# Fitting a minibinder to a GyrI-like protein

How do you cover a surface that mixes oily side chains with polar and charged ones? Burying hydrocarbon is generally favorable, but a polar group that loses its water needs a new partner. That is the problem posed by our target, a GyrI-like domain-containing protein from Actinomycetes. Every structure and binding outcome here is a computed prediction, with nothing measured in the laboratory.

Here is the target: MIPTSVVCSSASTCSASRPSWNTRTAVAALKRLLDPANTVEVSRRTTAEIVAASIAETVAAQDILSWYADAMAEVDAALAAAGQSATGPPGGLYDNALFTDERGRLEVYVPVREPPRSGRVEPLVIPSTDLACAVHRGAHTDIDVTYGALGVWVNQHELTIAGPVHETYLVGPRDTPTEHQWRTEIGWPIAPA

And here is our starting minibinder, 89 residues long: MSDSDDDFEITITKLGDGDGIQTEALASNVLRVTSEDGDVVDLIATRDDDDWATLSATTADGVVEQRIRVSKAFFFLVGGNFTIIVRAR

Backbone model:
């Protein structure tokens, strides 16, 4: 749900030509989610601290894509004005309330050495965090499968979700228009259940 | 073991404008999901033992199943429009 990823669920100009089998029902989605042939590889890792430039806001789920586009453009402009270059891939921290309440806090960021303070852009320190992680390959139309595998894994290891989800856009539409090359890491903070 | 069917509550929360889905609780552990096209899945949580349960999706085409641990809230994203939450009571 949280933004099939914010950058990727855009049914942009090419969606008008999709064949009718792409009008996927929720029934088919549920079957994929529960299919034991789902082979998403889940790992556990502790992240390093990240220093970043960020924008955060409470946003309604329906507004996430437009909000993300505007927020990232503002971060990019602030970095250019400050002469800063990204030190890693961009990402987002998304409040779990988005899953249940159709609105929640979104924080998008670009890692940088010296984050500026400009307009909505603020410095952010993302602390070292223990995550259950998976890398989603390709377009985000089926990213729910990756989220589902993470949820099952967390449940089966007697863990609970302990914070906002981390999405890291390792390769995205800003890098290539070729969707099967996209890579998105999803990490959920975990704690003992 | 099978008599623990009331140990579970399945809840689907719709997010955004996804009104194409109807749900009906057939029992505390059974949720029927119907799409606008009339396709149906029954989600069933069945306790296997003190520690484990099976979450299944049953359609006209067959059954898929996933084992889950009892006693913890557990959650999926499905279709971008709703979330499944399975709780042990």
């Amino acid at each position: 749900m949280i933004p099939t990823s914010v950058v990727c669920s855009s049914a942009s100009t090419c969606s008008a030509s999709r064949p009718s089998w792409n009008t996927r029902t929720a029934v088919a989605a549920l079957k994929r989610l529960l299919d034991p042939a789902n082979t998403v590889e889940v790992s556990r890792r502790t992240t390093a601290e990240i220093v970043a430039a960020s924008i955060a806001e409470t946003v309604a789920a329906q507004d996430i894509l437009s909000w993300y586009a505007d927020a990232m453009a503002e971060v990019d402009a602030a970095l250019a004005a400050a002469g800063q270059s990204a030190t890693g891939p961009p990402g987002g921290l998304y409040d779990n309330a988005l899953f249940t309440d159709e609105r929640g806090r979104l924080e998008v960021y670009v890692p940088v050495r010296e984050p500026p303070r400009s307009g909505r852009v603020e410095p952010l320190v993302i602390p070292s965090t223990d995550l259950a992680c998976a890398v989603h390959r390709g377009a985000h139309t089926d990213i729910d499968v990756t989220y589902g595998a993470l949820g099952v894994w967390v449940n089966q290891h007697e863990l609970t979700i302990a914070g906002p989800v981390h999405e890291t856009y390792l390769v995205g539409p800003r890098d290539t228009p070729t969707e099967h090359q996209w890579r998105t890491e999803i990490g959920w903070p975990i704690a003992p259940a | 073991m099978s008599d623990s069917d009331d140990d579970f509550e399945i809840t689907i929360t719709k997010l955004g404008d996804g009104d194409g889905i109807q749900t009906e609780a057939l029992a505390s552990n059974v949720l029927r999901v119907t799409s606008e096209d009339g396709d149906v899945v029954d989600l069933i949580a069945t306790r296997d033992d003190d520690d484990w349960a099976t979450l299944s999706a049953t359609t006209a085409d067959g059954v898929v199943e996933q084992r889950i641990r009892v006693s913890k809230a557990f959650f999926f994203l499905v279709g971008g429009n709703f979330t499944i939450i399975v709780r042990a009571r």

Each variant makes one or two replacements in the running best binder and is compared with it.

## Strands 5 and 7

We begin with L77A and V78W together. Binder L77 rests against target F99 and Y147, and binder V78 against target L30 and L33. In the complex, the pair is predicted to be affinity-neutral, so the starting design stays. The binder shifts, bringing its A77 to target L33 and its W78 among target M1, N96, F99, Y147 and W188. The added ring may offset the lost leucine, though we cannot separate the two.

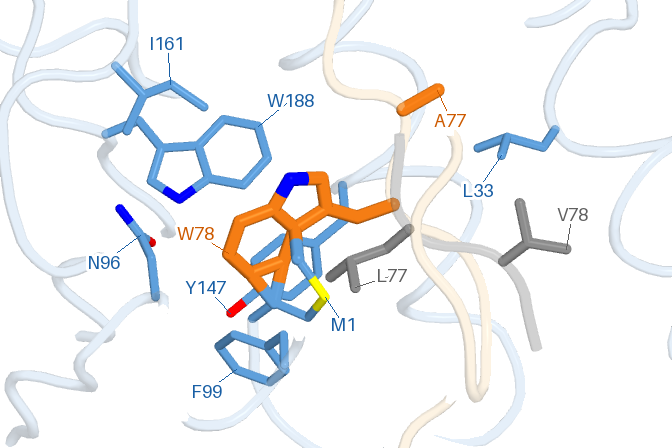
L77A and V78W, with the old binder overlaid on the new pose, old side chains gray, new ones orange, and target residues including L33, F99 and Y147 blue. Throughout, dashed lines are the polar contacts of just the one model drawn; the text follows the consensus of the predictions, so the two can differ.

Next is L55P, where the leucine lies against target L34. Predicted binding is lower, and we keep leucine. No reliable placement emerges for this variant. Proline lacks a backbone NH, so it plausibly disrupts strand 5.

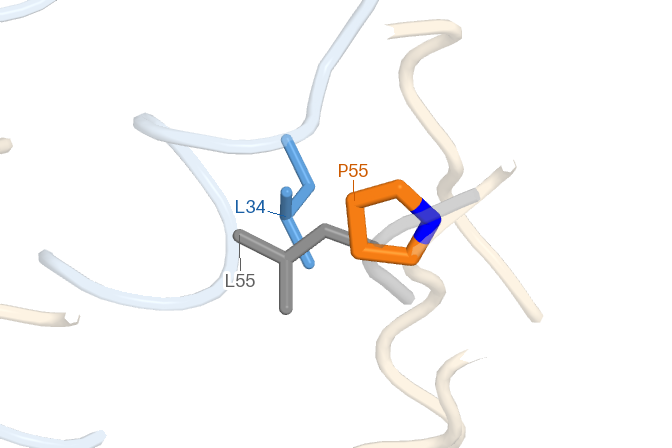
L55P, shown with target L34.

Now take F75L with G80N. Binder F75 contacts target I161, while binder G80 has no consistent partner. With both replacements, the running best is predicted to be far outperformed, so we carry them forward. The pose shifts: binder L75 just grazes target V152, binder N80 remains unpartnered, and binder V41 reaches target L30. The gain may come from this reseating, but neither replacement can take the credit alone.

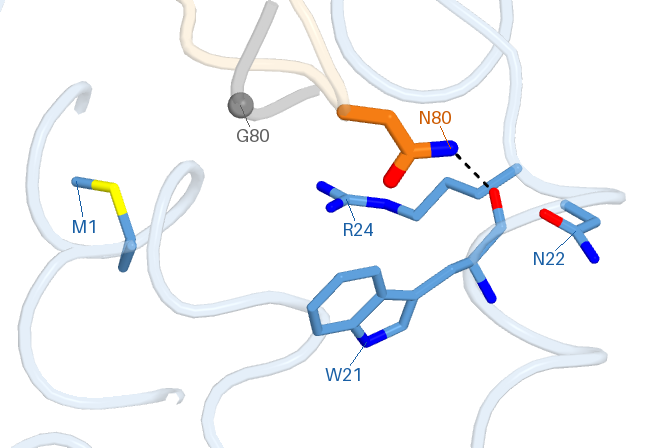
G80N, shown with target M1, W21, N22 and R24.

## Along strand 6

I68L comes paired with R69L. Binder I68 brushes target N155. Binder R69 touches target N155, Q156 and E158, hydrogen-bonding to the first two and forming a salt bridge with the third. The predicted verdict is a large impairment, and we drop the pair. Binder L68 meets target N155, and binder L69 keeps the backbone bond to it. The salt bridge and the bond to target Q156 vanish, which probably contributes.

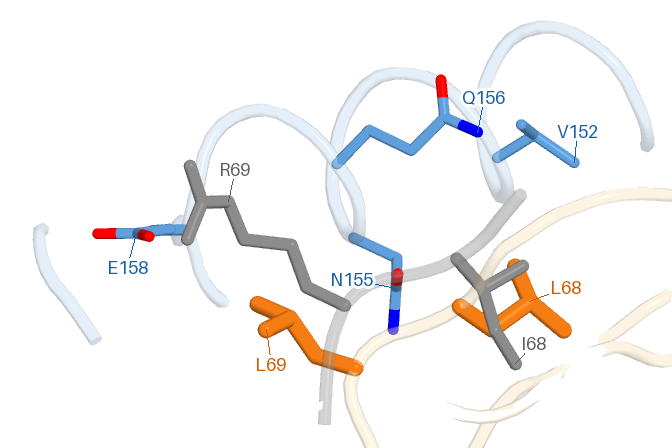
I68L and R69L, shown with target V152, N155, Q156 and E158.

What about R67N? This arginine hydrogen-bonds through its backbone to target Q156. Computed binding strength seems level with the running best, which stays. The bond survives, presumably because asparagine offers the same backbone.

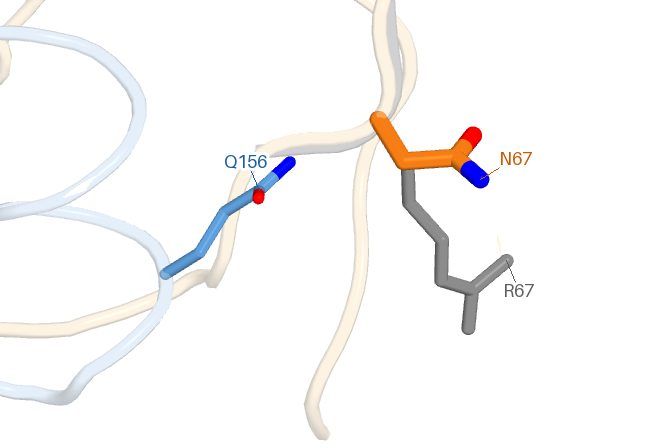
R67N, shown with target Q156.

## Around the loop after strand 7

G79R replaces a glycine that skims target D144. The change is modelled as affinity-reducing, so glycine remains. Yet the arginine contacts target F99 and Y147 and forms a salt bridge with target E167. Those contacts do not explain the loss; perhaps the loop needs glycine's flexibility.

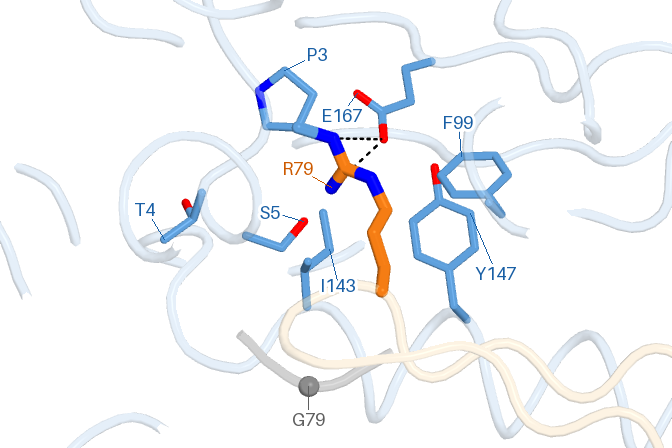
G79R, with the old binder overlaid on the new pose, shown with target F99, Y147 and E167.

Consider S56L with N80Y. Binder S56 lightly touches target L34, and binder N80 makes no lasting contact. Expected binding is lower, and neither is kept. The leucine finds no stable partner, the tyrosine only grazes target M1 and T141, and binder V41 leaves target L30. The pair seems to add bulk without burying much of it.

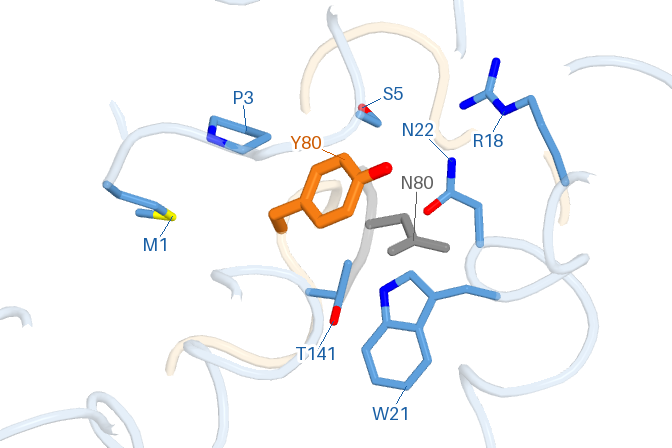
N80Y, with the old binder overlaid on the new pose, shown with target M1, W21 and T141.

## Strand 3 and the loop before strand 7

S35D changes a serine in faint contact with target T25. If it goes ahead, the running best is predicted to be outperformed, so we adopt it. The aspartate hydrogen-bonds to target T25 and sits against target T25 and V27, while binder F82 gains target A29. A carboxylate is a good acceptor and may secure this edge of the site.

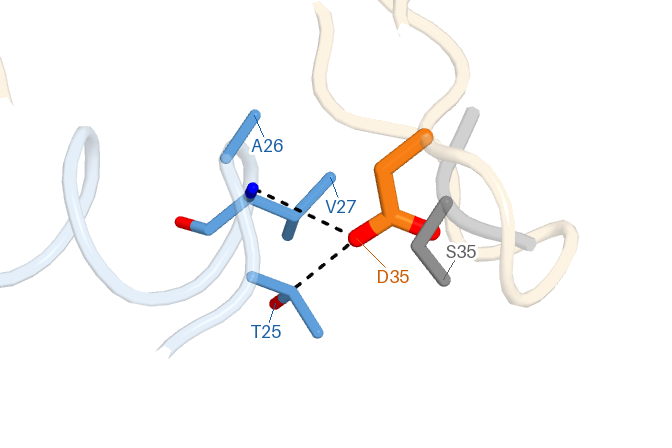
S35D, shown with target T25, A26 and V27.

F74P replaces a phenylalanine that, in the current pose, has no regular target partner. The prediction is a probable improvement, and we carry it forward. Proline only brushes target T160, but binder N80 gains a hydrogen bond to the backbone of target T141, while binder F76 loosens from target N96, F99 and T100. Proline may help by restricting the loop's shape.

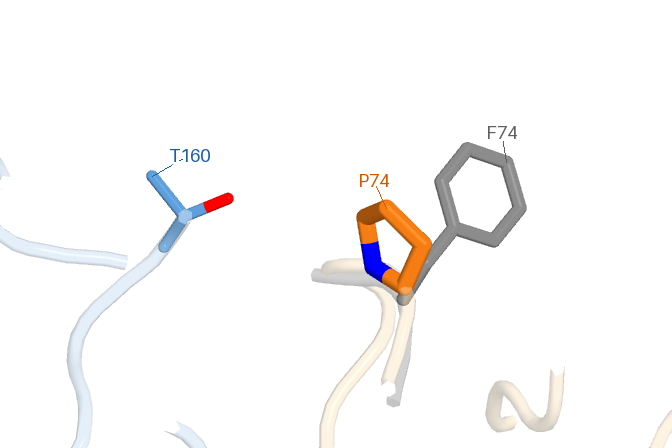
F74P, shown with target T160.

## Strand 6 and the loop after strand 1

In E65N, the original glutamate skims target L34 and P36. Modelled binding strength seems level with the running best, so we retain glutamate. Asparagine makes the same light contacts, suggesting that the charge matters little here.

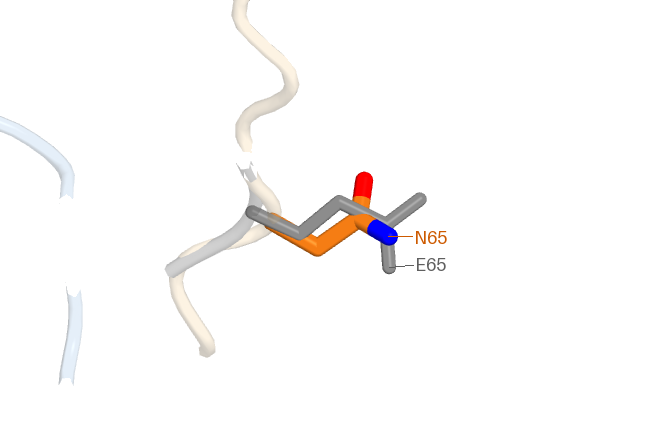
E65N, with no target residue near enough to draw.

L15K replaces a leucine lying against target P3, F99 and E102. It is computed to be affinity-neutral, and leucine stays. Lysine only grazes target F99 and E102, so close packing here appears dispensable.

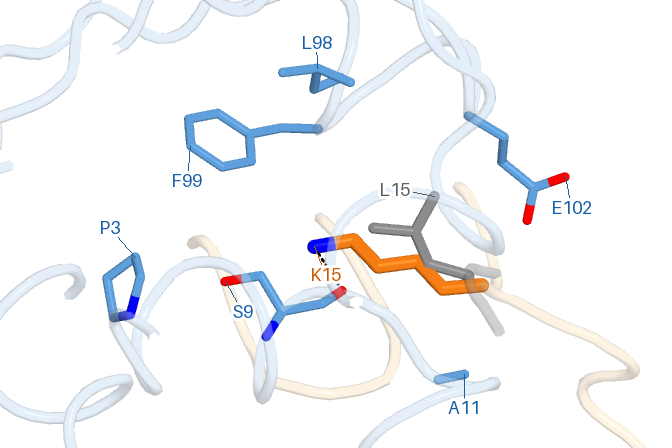
L15K, shown with target P3, F99 and E102.

## Across strands 7 and 6

Now for F76W. The phenylalanine is in light contact with target T100, G151, I161 and W188. Predicted binding is higher, making this the running best. Tryptophan settles against target N96, F99, T100, I161 and W188. Its larger ring system probably fills a partly aromatic space that phenylalanine occupies loosely.

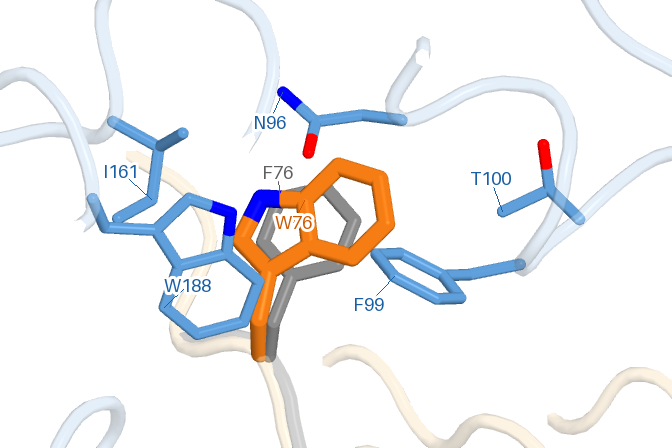
F76W, shown with target N96, F99, T100, I161 and W188.

R69L now comes alone. The arginine has a backbone bond to target N155 and a salt bridge with target E158. The running best is predicted to remain the better binder, and we keep it. Leucine touches both residues and retains the backbone bond, but cannot pair with the charge. Binder D35 also loses target T25. Both variants containing R69L thus point to a useful salt bridge.

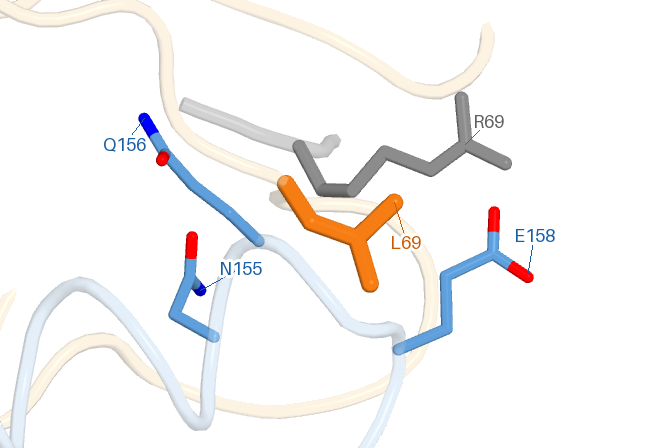
R69L, shown with target N155, Q156 and E158.

## Facing target E102 and L34

L15I revisits a leucine now resting on target F99. The prediction is a probable wash, so nothing changes. Isoleucine contacts target E102 instead, which again suggests a tolerant position.

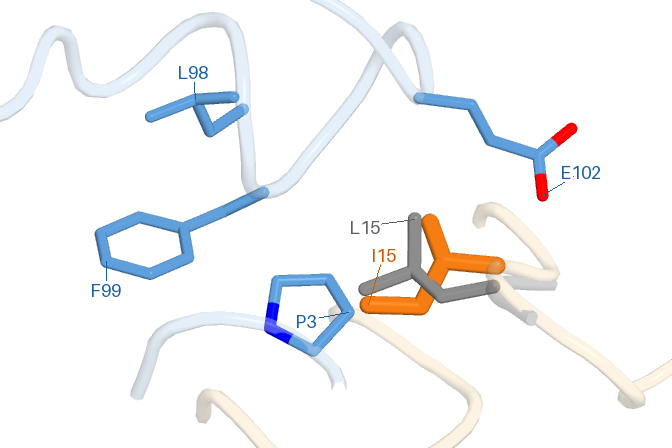
L15I, shown with target P3, L98, F99 and E102.

With L77F, we replace a leucine that brushes target L33, L34, G148 and V152. Expected binding strength seems level with the running best, and leucine remains. The ring fits against target L33, L34 and V152, but binder Q66 loses its hold on target L34 and Q156. Gains and losses may cancel.

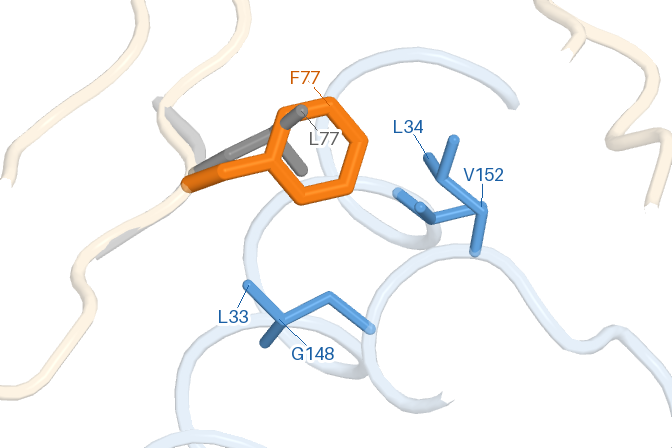
L77F, shown with target L33, L34, G148 and V152.

Q66A shortens that glutamine, which contacts target L34 and V152 and hydrogen-bonds to target Q156. The replacement is predicted to be affinity-neutral and is not adopted. Alanine scarcely reaches target L34. Perhaps the glutamine's bond only repays the cost of shedding water.

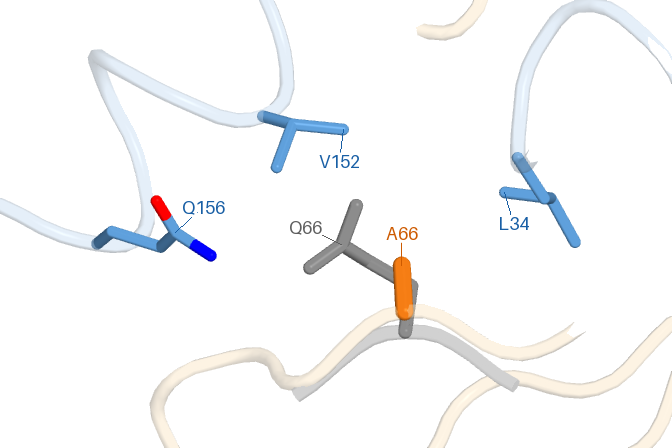
Q66A, shown with target L34, V152 and Q156.

G16Y replaces a glycine whose backbone hydrogen-bonds to target E102. Computed binding holds steady, and glycine stays. Tyrosine trades that bond for contact with target P3 and A61, while binder Q66 loses its bond to target Q156. The exchange is apparently even.

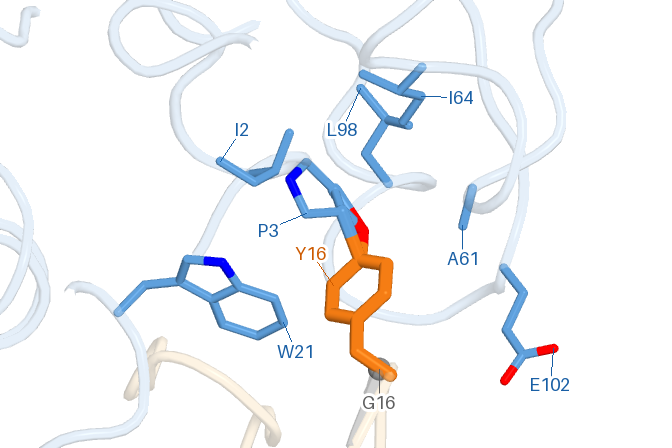
G16Y, shown with target P3, A61 and E102.

## The whole interface

The overall best carries S35D, F74P, F75L, F76W and G80N. It is predicted to bind far better than the start, with a confidently modelled interface.

Here is its sequence: MSDSDDDFEITITKLGDGDGIQTEALASNVLRVTDEDGDVVDLIATRDDDDWATLSATTADGVVEQRIRVSKAPLWLVGNNFTIIVRAR

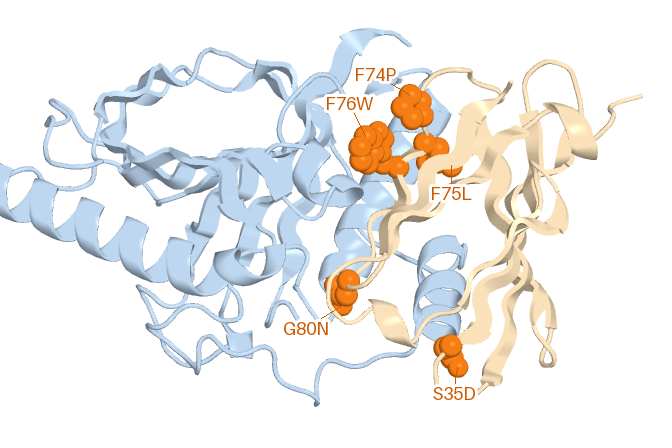
The final complex, with the target pale blue, the binder pale orange, and side chains that differ from the start as orange spheres.

So what does this target want? The predictions favor hydrophobic cover over two patches. Binder V33, L55, V64, F82 and I84 cover the target helix around L30 and L34. Binder W76 and V78 meet the aromatic group of target F99, Y147 and W188, with tryptophan preferred to phenylalanine at binder position 76.

Around those patches, they favor matched polar groups: binder R69 opposite target E158, binder D35 beside target T25, and backbone bonds from strand 6 to target N155 and Q156. They also favor proline at binder position 74, and leucine at 75 together with asparagine at 80. Binder positions 15, 16, 65, 66, 67 and 77 tolerate the replacements tried.

In the binder, the predictions argue against proline at 55, arginine in place of G79, the bulky pair of S56L and N80Y, and giving up the positive side chain at 69.